Designing an antibody Fv against the acyl carrier protein AcpP

A lysine near the end of the last helix of bacterial AcpP lay at the centre of this site, with both chains of the starting antibody gathered around it. All structures and binding changes described here were computed by a model, not measured in the lab.

Target: MSDTAERVKKIVIEHLGVDADKVTEQASFIDDLGADSLDTVELVMAFEEEFGVEIPDDAAETILTVGDAVKYIDKASA

Starting design: VH: EVQLVESGGNLVQPGGSLRLSCEVSGFTLSDHDMSWVRQAPGQGLEWLSIIDSWGFTYYAESVKDRFTISRPDSKNTLYLQMNSLRAEDTGTYFCARIFYSGGSGMDVWGQGTTVTVSS VL: DIQMTQSPSSLSASVGDRVTITCQASQDIFKWLNWYQQKPGKAPKLLIYGATNLETGVSSKFSGSGSGTHFTLTISSLQPEDIATYYCQQDLTNVISFGGGTKVEIK

Modelled complex:
Amino acid sequence: MSDTAERVKKIVIEHLGVDADKVTEQASFIDDLGADSLDTVELVMAFEEEFGVEIPDDAAETILTVGDAVKYIDKASA
Amino acid sequence: EVQLVESGGNLVQPGGSLRLSCEVSGFTLSDHDMSWVRQAPGQGLEWLSIIDSWGFTYYAESVKDRFTISRPDSKNTLYLQMNSLRAEDTGTYFCARIFYSGGSGMDVWGQGTTVTVSS
Amino acid sequence: DIQMTQSPSSLSASVGDRVTITCQASQDIFKWLNWYQQKPGKAPKLLIYGATNLETGVSSKFSGSGSGTHFTLTISSLQPEDIATYYCQQDLTNVISFGGGTKVEIK
């Protein structure tokens, strides 16, 4: 698991209150982890703050899984 | 030395099926996002599909429900299963590797395999 | 959904000329735009990623600029080995699209 993936997983566990073993890269925020639209906004903001990146609304709408988030963050990070 | 080699291109009739293969070397296939891109004769590039390193798949609308991208765990090979083929599917099919580090893009390409859909 | 409009569709220039190719996105794609070169009968080759970053091993005569919806690729001094078709490509998300291409020739 990459450093990015570990830090993303930690944020997801904290913000959604889900069991760590459910937070896999394949996990859907909505379908698997029970996030609602407010949760997804808060997650995106937490990712932006933690990694110092900008996640535009259009990109955020297509971040459906934990893995999608990790990929975008890796792309946006130097 | 990273290499991608496509194969399986052939002449097929409309309505037929074909499976393309992309054999990889020099890297672990399951660690990377992979893509198929095609090019009709004399035309531009058309993105078809991505499979991510976790197995999640994405498709262009033009091929959704007809094409399936896969990479079985026990093989170092990416596949594109193409069903219900049409004349407009004629072209050269490339596989490509995608990187995500300080940017993203298709940094490694195969040389392509040619598919012809004709009566 | 994101449409990439590339212009011109073809151009002809002299050896040594500065060549500029443009690409317009139908929505804000920030800096998530790549440029590829494809020589006749060959696979595409990545030149520029993230609008401005030169890929390893690519000549510094190529440069990219822009953000948002308008992007340019510049070839500082056109040479015979630069005869190719150039494509822009957005990767804001995992749903990718290419521009229509710009064929570059020497007159």

Numbering runs sequentially along each chain. Binder residues are marked heavy or light, and all others belong to the target. The starting design served as the first lead.

1. The first candidate was light D91E. Light Asp91 made a backbone hydrogen bond to Lys75. Seemingly, predicted affinity was far lower than that of the current lead. No reliable pose emerged, and the longer glutamate may have crowded the lysine's surroundings despite its suitable charge.

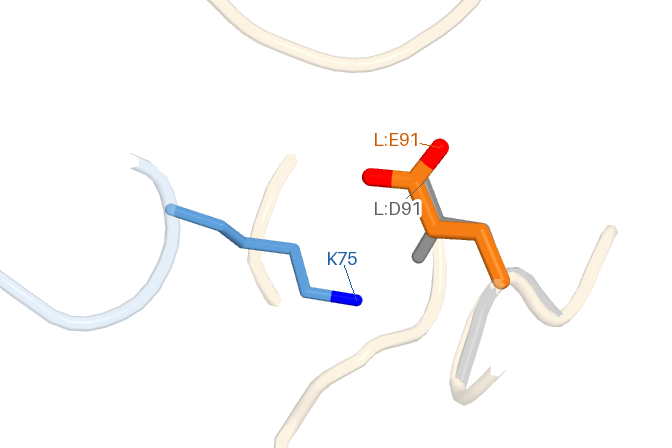
Light D91E on the earlier design's pose beside Lys75, with the old side chain gray, the new one orange and target residues blue. Dashes in these pictures mark polar contacts in a single prediction; the description keeps to bonds found in a majority of the models.

2. Heavy S104G removed a side chain that rested against Lys75. Here, predicted binding went down sharply. The model could not place the complex with confidence. Glycine probably cost both that contact and some rigidity in the CDR-H3 loop.

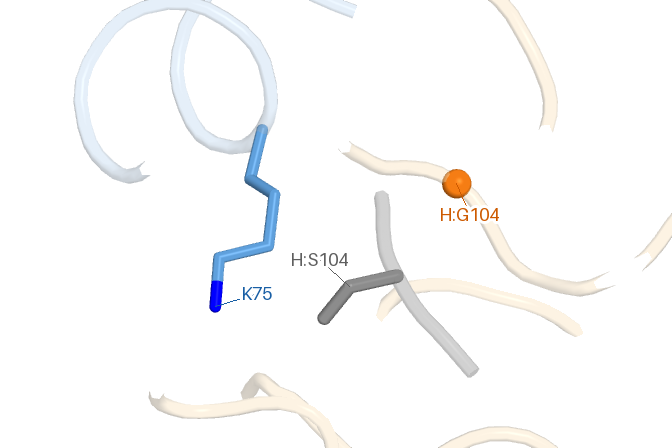
Heavy S104G beside Lys75.

3. Next came heavy W54Y + heavy G103M + light L92F. Heavy Trp54 lay against Glu25, Gln26, Gly67, Val70 and Lys71, with a backbone hydrogen bond to Gln26. Heavy Gly103 and light Leu92 each made one to Lys75. The model's guess was that the trio greatly weakened binding. No dependable pose formed. Added bulk around Lys75 was a possible cause, though no change was isolated.

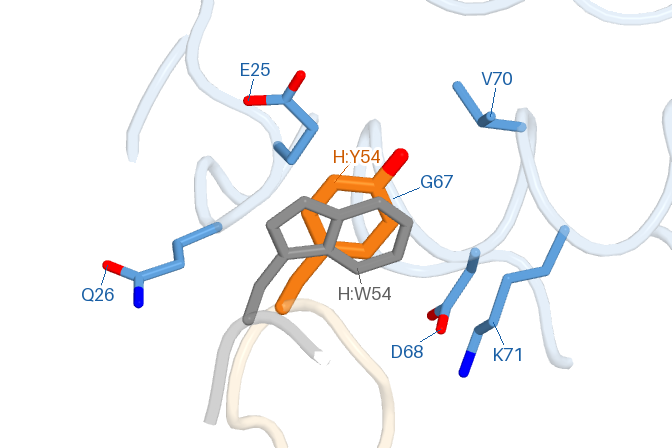
Heavy W54Y on the earlier pose, with Glu25, Gln26, Gly67 and Lys71.

4. Heavy W54F + light F30I + light T93S altered that same tryptophan, a phenylalanine on Pro56 and a threonine on Thr62. Predicted affinity appeared far higher, and this candidate became the current lead. Heavy Phe54 kept most of the old contacts, including the Gln26 hydrogen bond. Light Ile30 reached Ala59 as well as Pro56, and light Leu92 joined light Ser93 against Thr62. Smaller side chains may have let the surfaces settle together, but the credit belonged to the set.

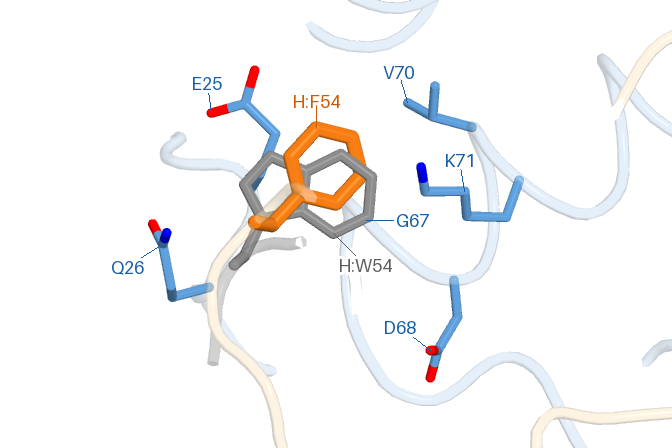
Heavy W54F with Glu25, Gln26, Gly67, Val70 and Lys71.

5. Light L92P replaced a leucine that touched Ala59 and Thr62 and bonded through its backbone to Lys75. Modelled binding went down steeply. The pose became uncertain, probably because proline constrained the CDR-L3 backbone and offered less nonpolar reach.

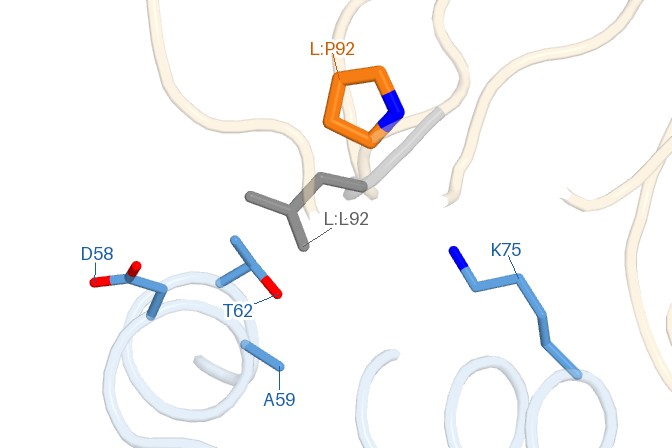
Light L92P with Asp58, Ala59, Thr62 and Lys75.

6. This candidate combined heavy Y58N + heavy G103Y + light W32K. Heavy Tyr58 hydrogen-bonded to Asp68, and heavy Gly103 to the Lys75 backbone. Light Trp32 hydrogen-bonded to Tyr72 and covered Tyr72, Lys75 and Ala76. The expectation was much weaker binding. No trustworthy pose remained. Trading a broad ring for a positive charge beside Lys75 looked costly, but either other change could have contributed.

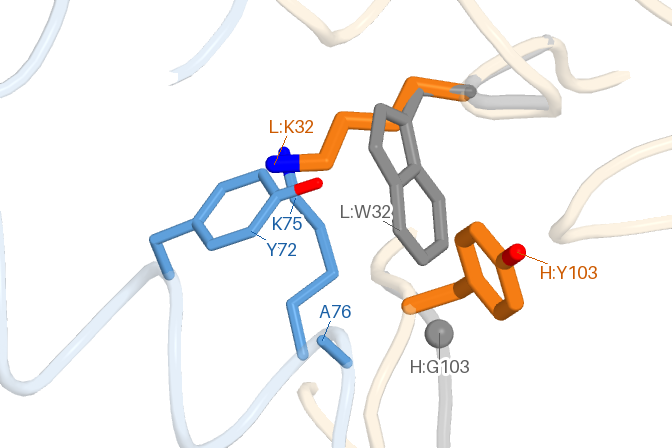
Light W32K and heavy G103Y on the earlier pose, with Tyr72, Lys75 and Ala76.

7. Heavy F56E + Y100L + G102E changed three residues of one chain. Heavy Phe56 had no stable contact, heavy Tyr100 lay across Lys71 and Lys75, and heavy Gly102 bonded backbone to backbone with Ser77. Computed affinity came out far lower. Heavy Glu56 grazed Gln26, heavy Leu100 held only Lys75, and heavy Glu102 touched Ala78 without the Ser77 bond. Heavy Ser104 also left Lys75, suggesting that the loop's grip had loosened.

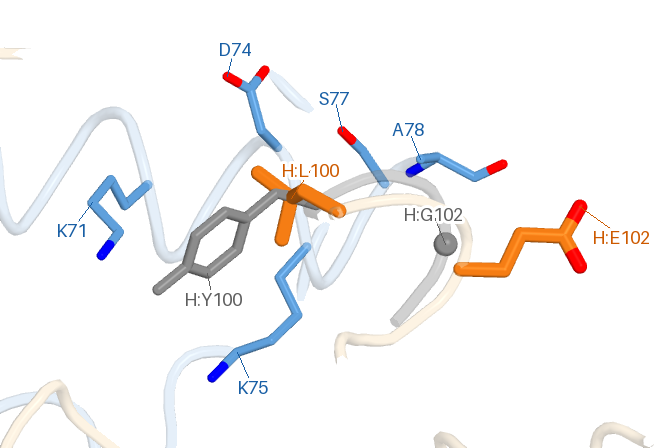
Heavy Y100L and G102E with Lys71, Lys75, Ser77 and Ala78.

8. Light S93V altered the serine against Thr62. Predicted binding went down a long way. Valine still touched Thr62, while heavy Phe54 lost Lys71. The contacts explained little, although a branched side chain here may have shifted the whole Fv.

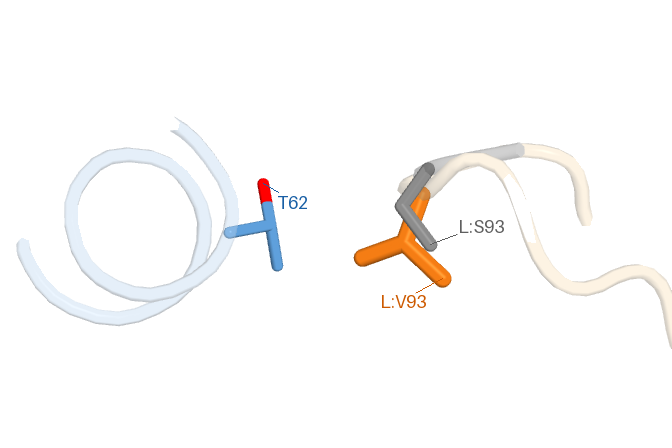
Light S93V beside Thr62.

9. Light L92I exchanged the leucine on Ala59, Thr62 and Lys75 for its isomer. The model's guess was that binding stayed about the same, and the current lead was kept. Isoleucine touched Asp58 instead and lacked the Lys75 bond. Heavy Tyr58 lost its bond to Asp68, while light Asn94 gained one to Lys71, so gains and losses may have cancelled.

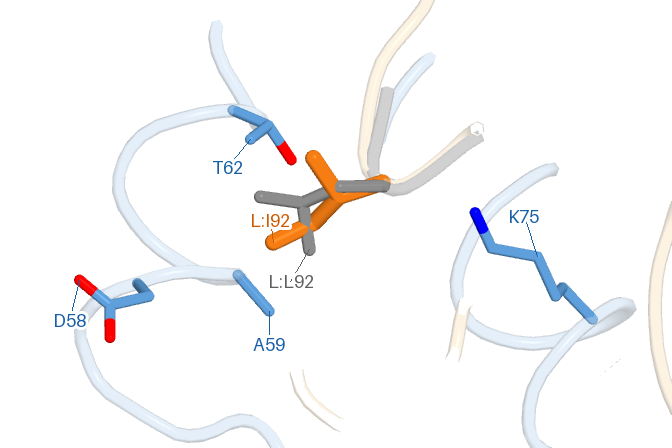
Light L92I with Asp58, Ala59, Thr62 and Lys75.

10. Light S93G removed the side chain resting on Thr62. Predicted affinity was higher, making this the current lead. Glycine only brushed Thr62, but light Leu92 reached Asp58, and light Asn94 hydrogen-bonded to Asp68 and Lys71. Taken with the valine result, this suggested that room for the loop mattered more than direct contact.

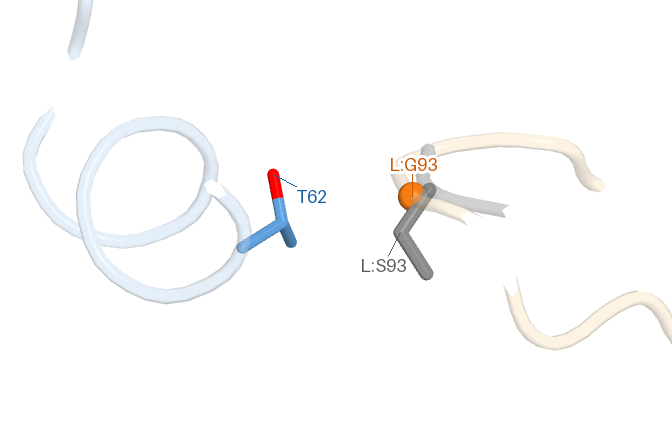
Light S93G beside Thr62.

11. Next was heavy F54N + heavy G102R + light D91T. Heavy Phe54 covered Glu25, Gly67, Val70 and Lys71 and bonded to Gln26. Backbone bonds linked heavy Gly102 to Asp74 and Ser77, and light Asp91 to Lys75. Modelled binding went down. Heavy Asn54 touched only Glu25 and Gln26, and heavy Arg102 found no lasting partner. Light Thr91 kept its bond, but heavy Tyr100 and Gly103 lost their hold on Lys75. The missing ring and disturbed CDR-H3 were both plausible causes.

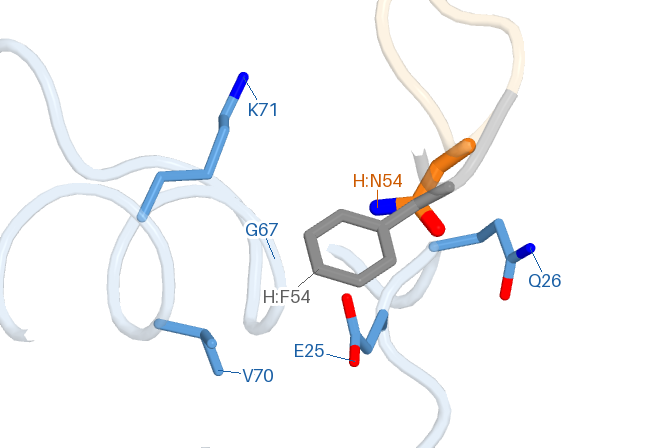
Heavy F54N with Glu25, Gln26, Gly67, Val70 and Lys71.

12. This candidate carried heavy D52Y + heavy S101K + light L92R. Heavy Asp52 formed a salt bridge with Lys71 but sat near the like-charged Asp68. Heavy Ser101 grazed Asp74 and Ser77, and light Leu92 contacted Asp58, Ala59, Thr62 and Lys75. The changes were expected to weaken binding greatly. The model found no convincing pose, perhaps because of the added bulk or the new positive charges near the target's lysines.

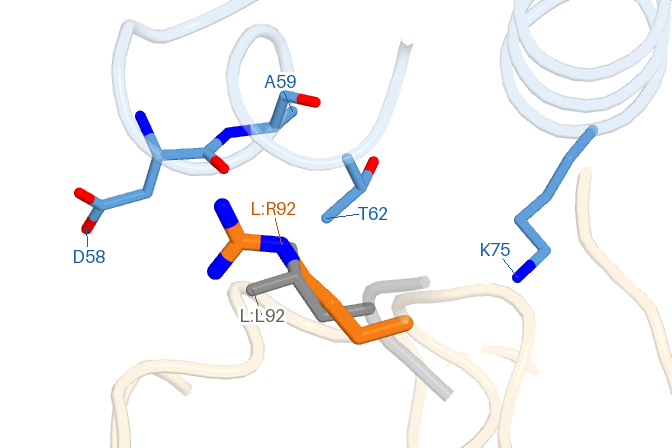
Light L92R with Asp58, Ala59, Thr62 and Lys75.

13. Heavy G103Q put a side chain on the glycine bonded to the Lys75 backbone. Seemingly, predicted affinity was far lower. Glutamine made no steady contact, and heavy Gly102 lost its bond to Ser77. This turn probably needed glycine's small size or backbone freedom, consistent with the methionine and tyrosine candidates.

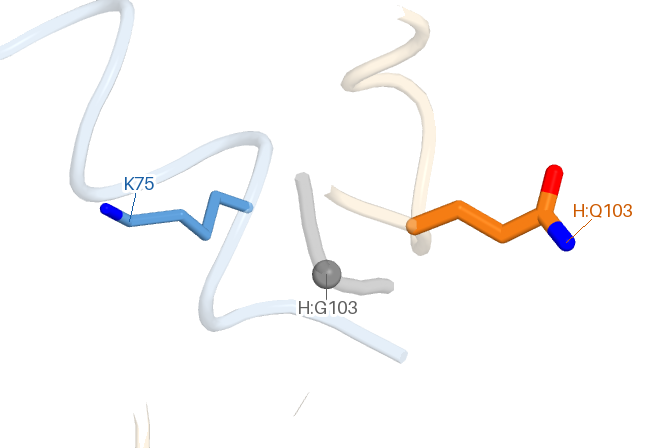
Heavy G103Q beside Lys75.

14. Heavy S101G + light D91S + light L92F changed the serine grazing Asp74 and Ser77 and both CDR-L3 residues bonded to Lys75. Computed binding went down heavily. None of the new residues held a stable contact, and the bonds from heavy Tyr58 to Asp68 and heavy Gly102 to Asp74 disappeared. The Fv seemed to have slipped from its site, with no single change clearly responsible.

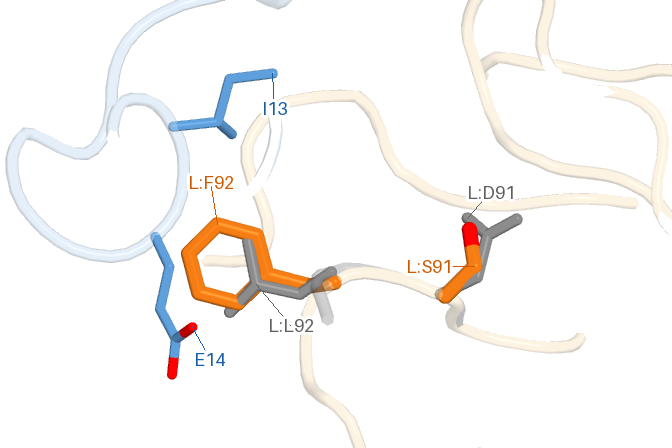
Light L92F and D91S with the old binder laid onto the new pose, showing Ile13 and Glu14.

15. Heavy D52V replaced the aspartate that paired with Lys71 and lay close to Asp68. The model's guess was that it strengthened binding, and it was carried forward. Valine only skimmed Lys71. Heavy Phe54 moved from Val70 and Lys71 onto Asp68, which lost its bond to heavy Tyr58. Relieving repulsion from Asp68 probably outweighed the lost salt bridge, especially as heavy Asp33 still paired with Lys71.

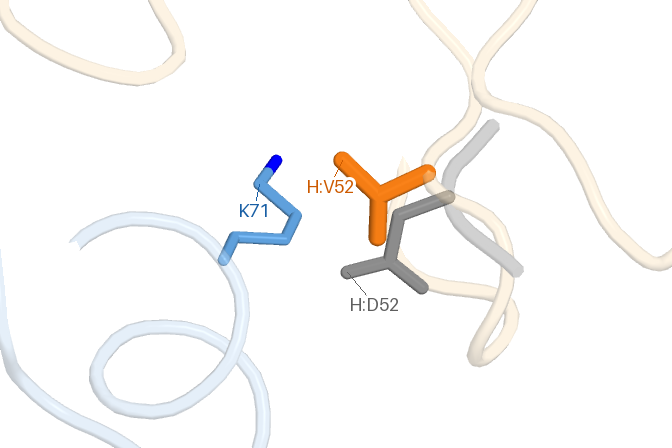
Heavy D52V beside Lys71.

That candidate was the best overall, with a confidently modelled interface and predicted binding far stronger than at the start. It carried heavy D52V + heavy W54F + light F30I + light T93G.

Final design: VH: EVQLVESGGNLVQPGGSLRLSCEVSGFTLSDHDMSWVRQAPGQGLEWLSIIVSFGFTYYAESVKDRFTISRPDSKNTLYLQMNSLRAEDTGTYFCARIFYSGGSGMDVWGQGTTVTVSS VL: DIQMTQSPSSLSASVGDRVTITCQASQDIIKWLNWYQQKPGKAPKLLIYGATNLETGVSSKFSGSGSGTHFTLTISSLQPEDIATYYCQQDLGNVISFGGGTKVEIK

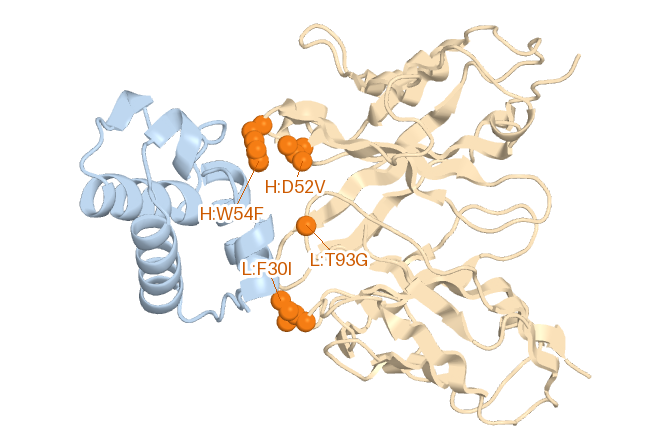
The final complex, with the target pale blue, the binder pale orange and side chains that differ from the start as orange spheres.

The predictions favored a close fit around the target's Lys75, with packing from heavy Tyr100, heavy Ser104 and light Trp32, and backbone bonds involving light Asp91 and Leu92. Glycines at heavy 102 and 103 let the loop bond to the backbone of Asp74, Lys75 and Ser77. Lys71 was served by one salt bridge, from heavy Asp33, and shared light Asn94 with Asp68.

At the edges, the predictions favored phenylalanine at heavy 54 over Glu25, Gln26 and Gly67, and aliphatic side chains at light 30 and 92 over the patch from Pro56 to Thr62. Glycine suited light 93, and a small neutral residue suited heavy 52. They argued against negative charge beside Asp68, side chains on the CDR-H3 glycines, loss of the heavy 104 side chain, a longer acid at light 91, proline at light 92 and valine at light 93.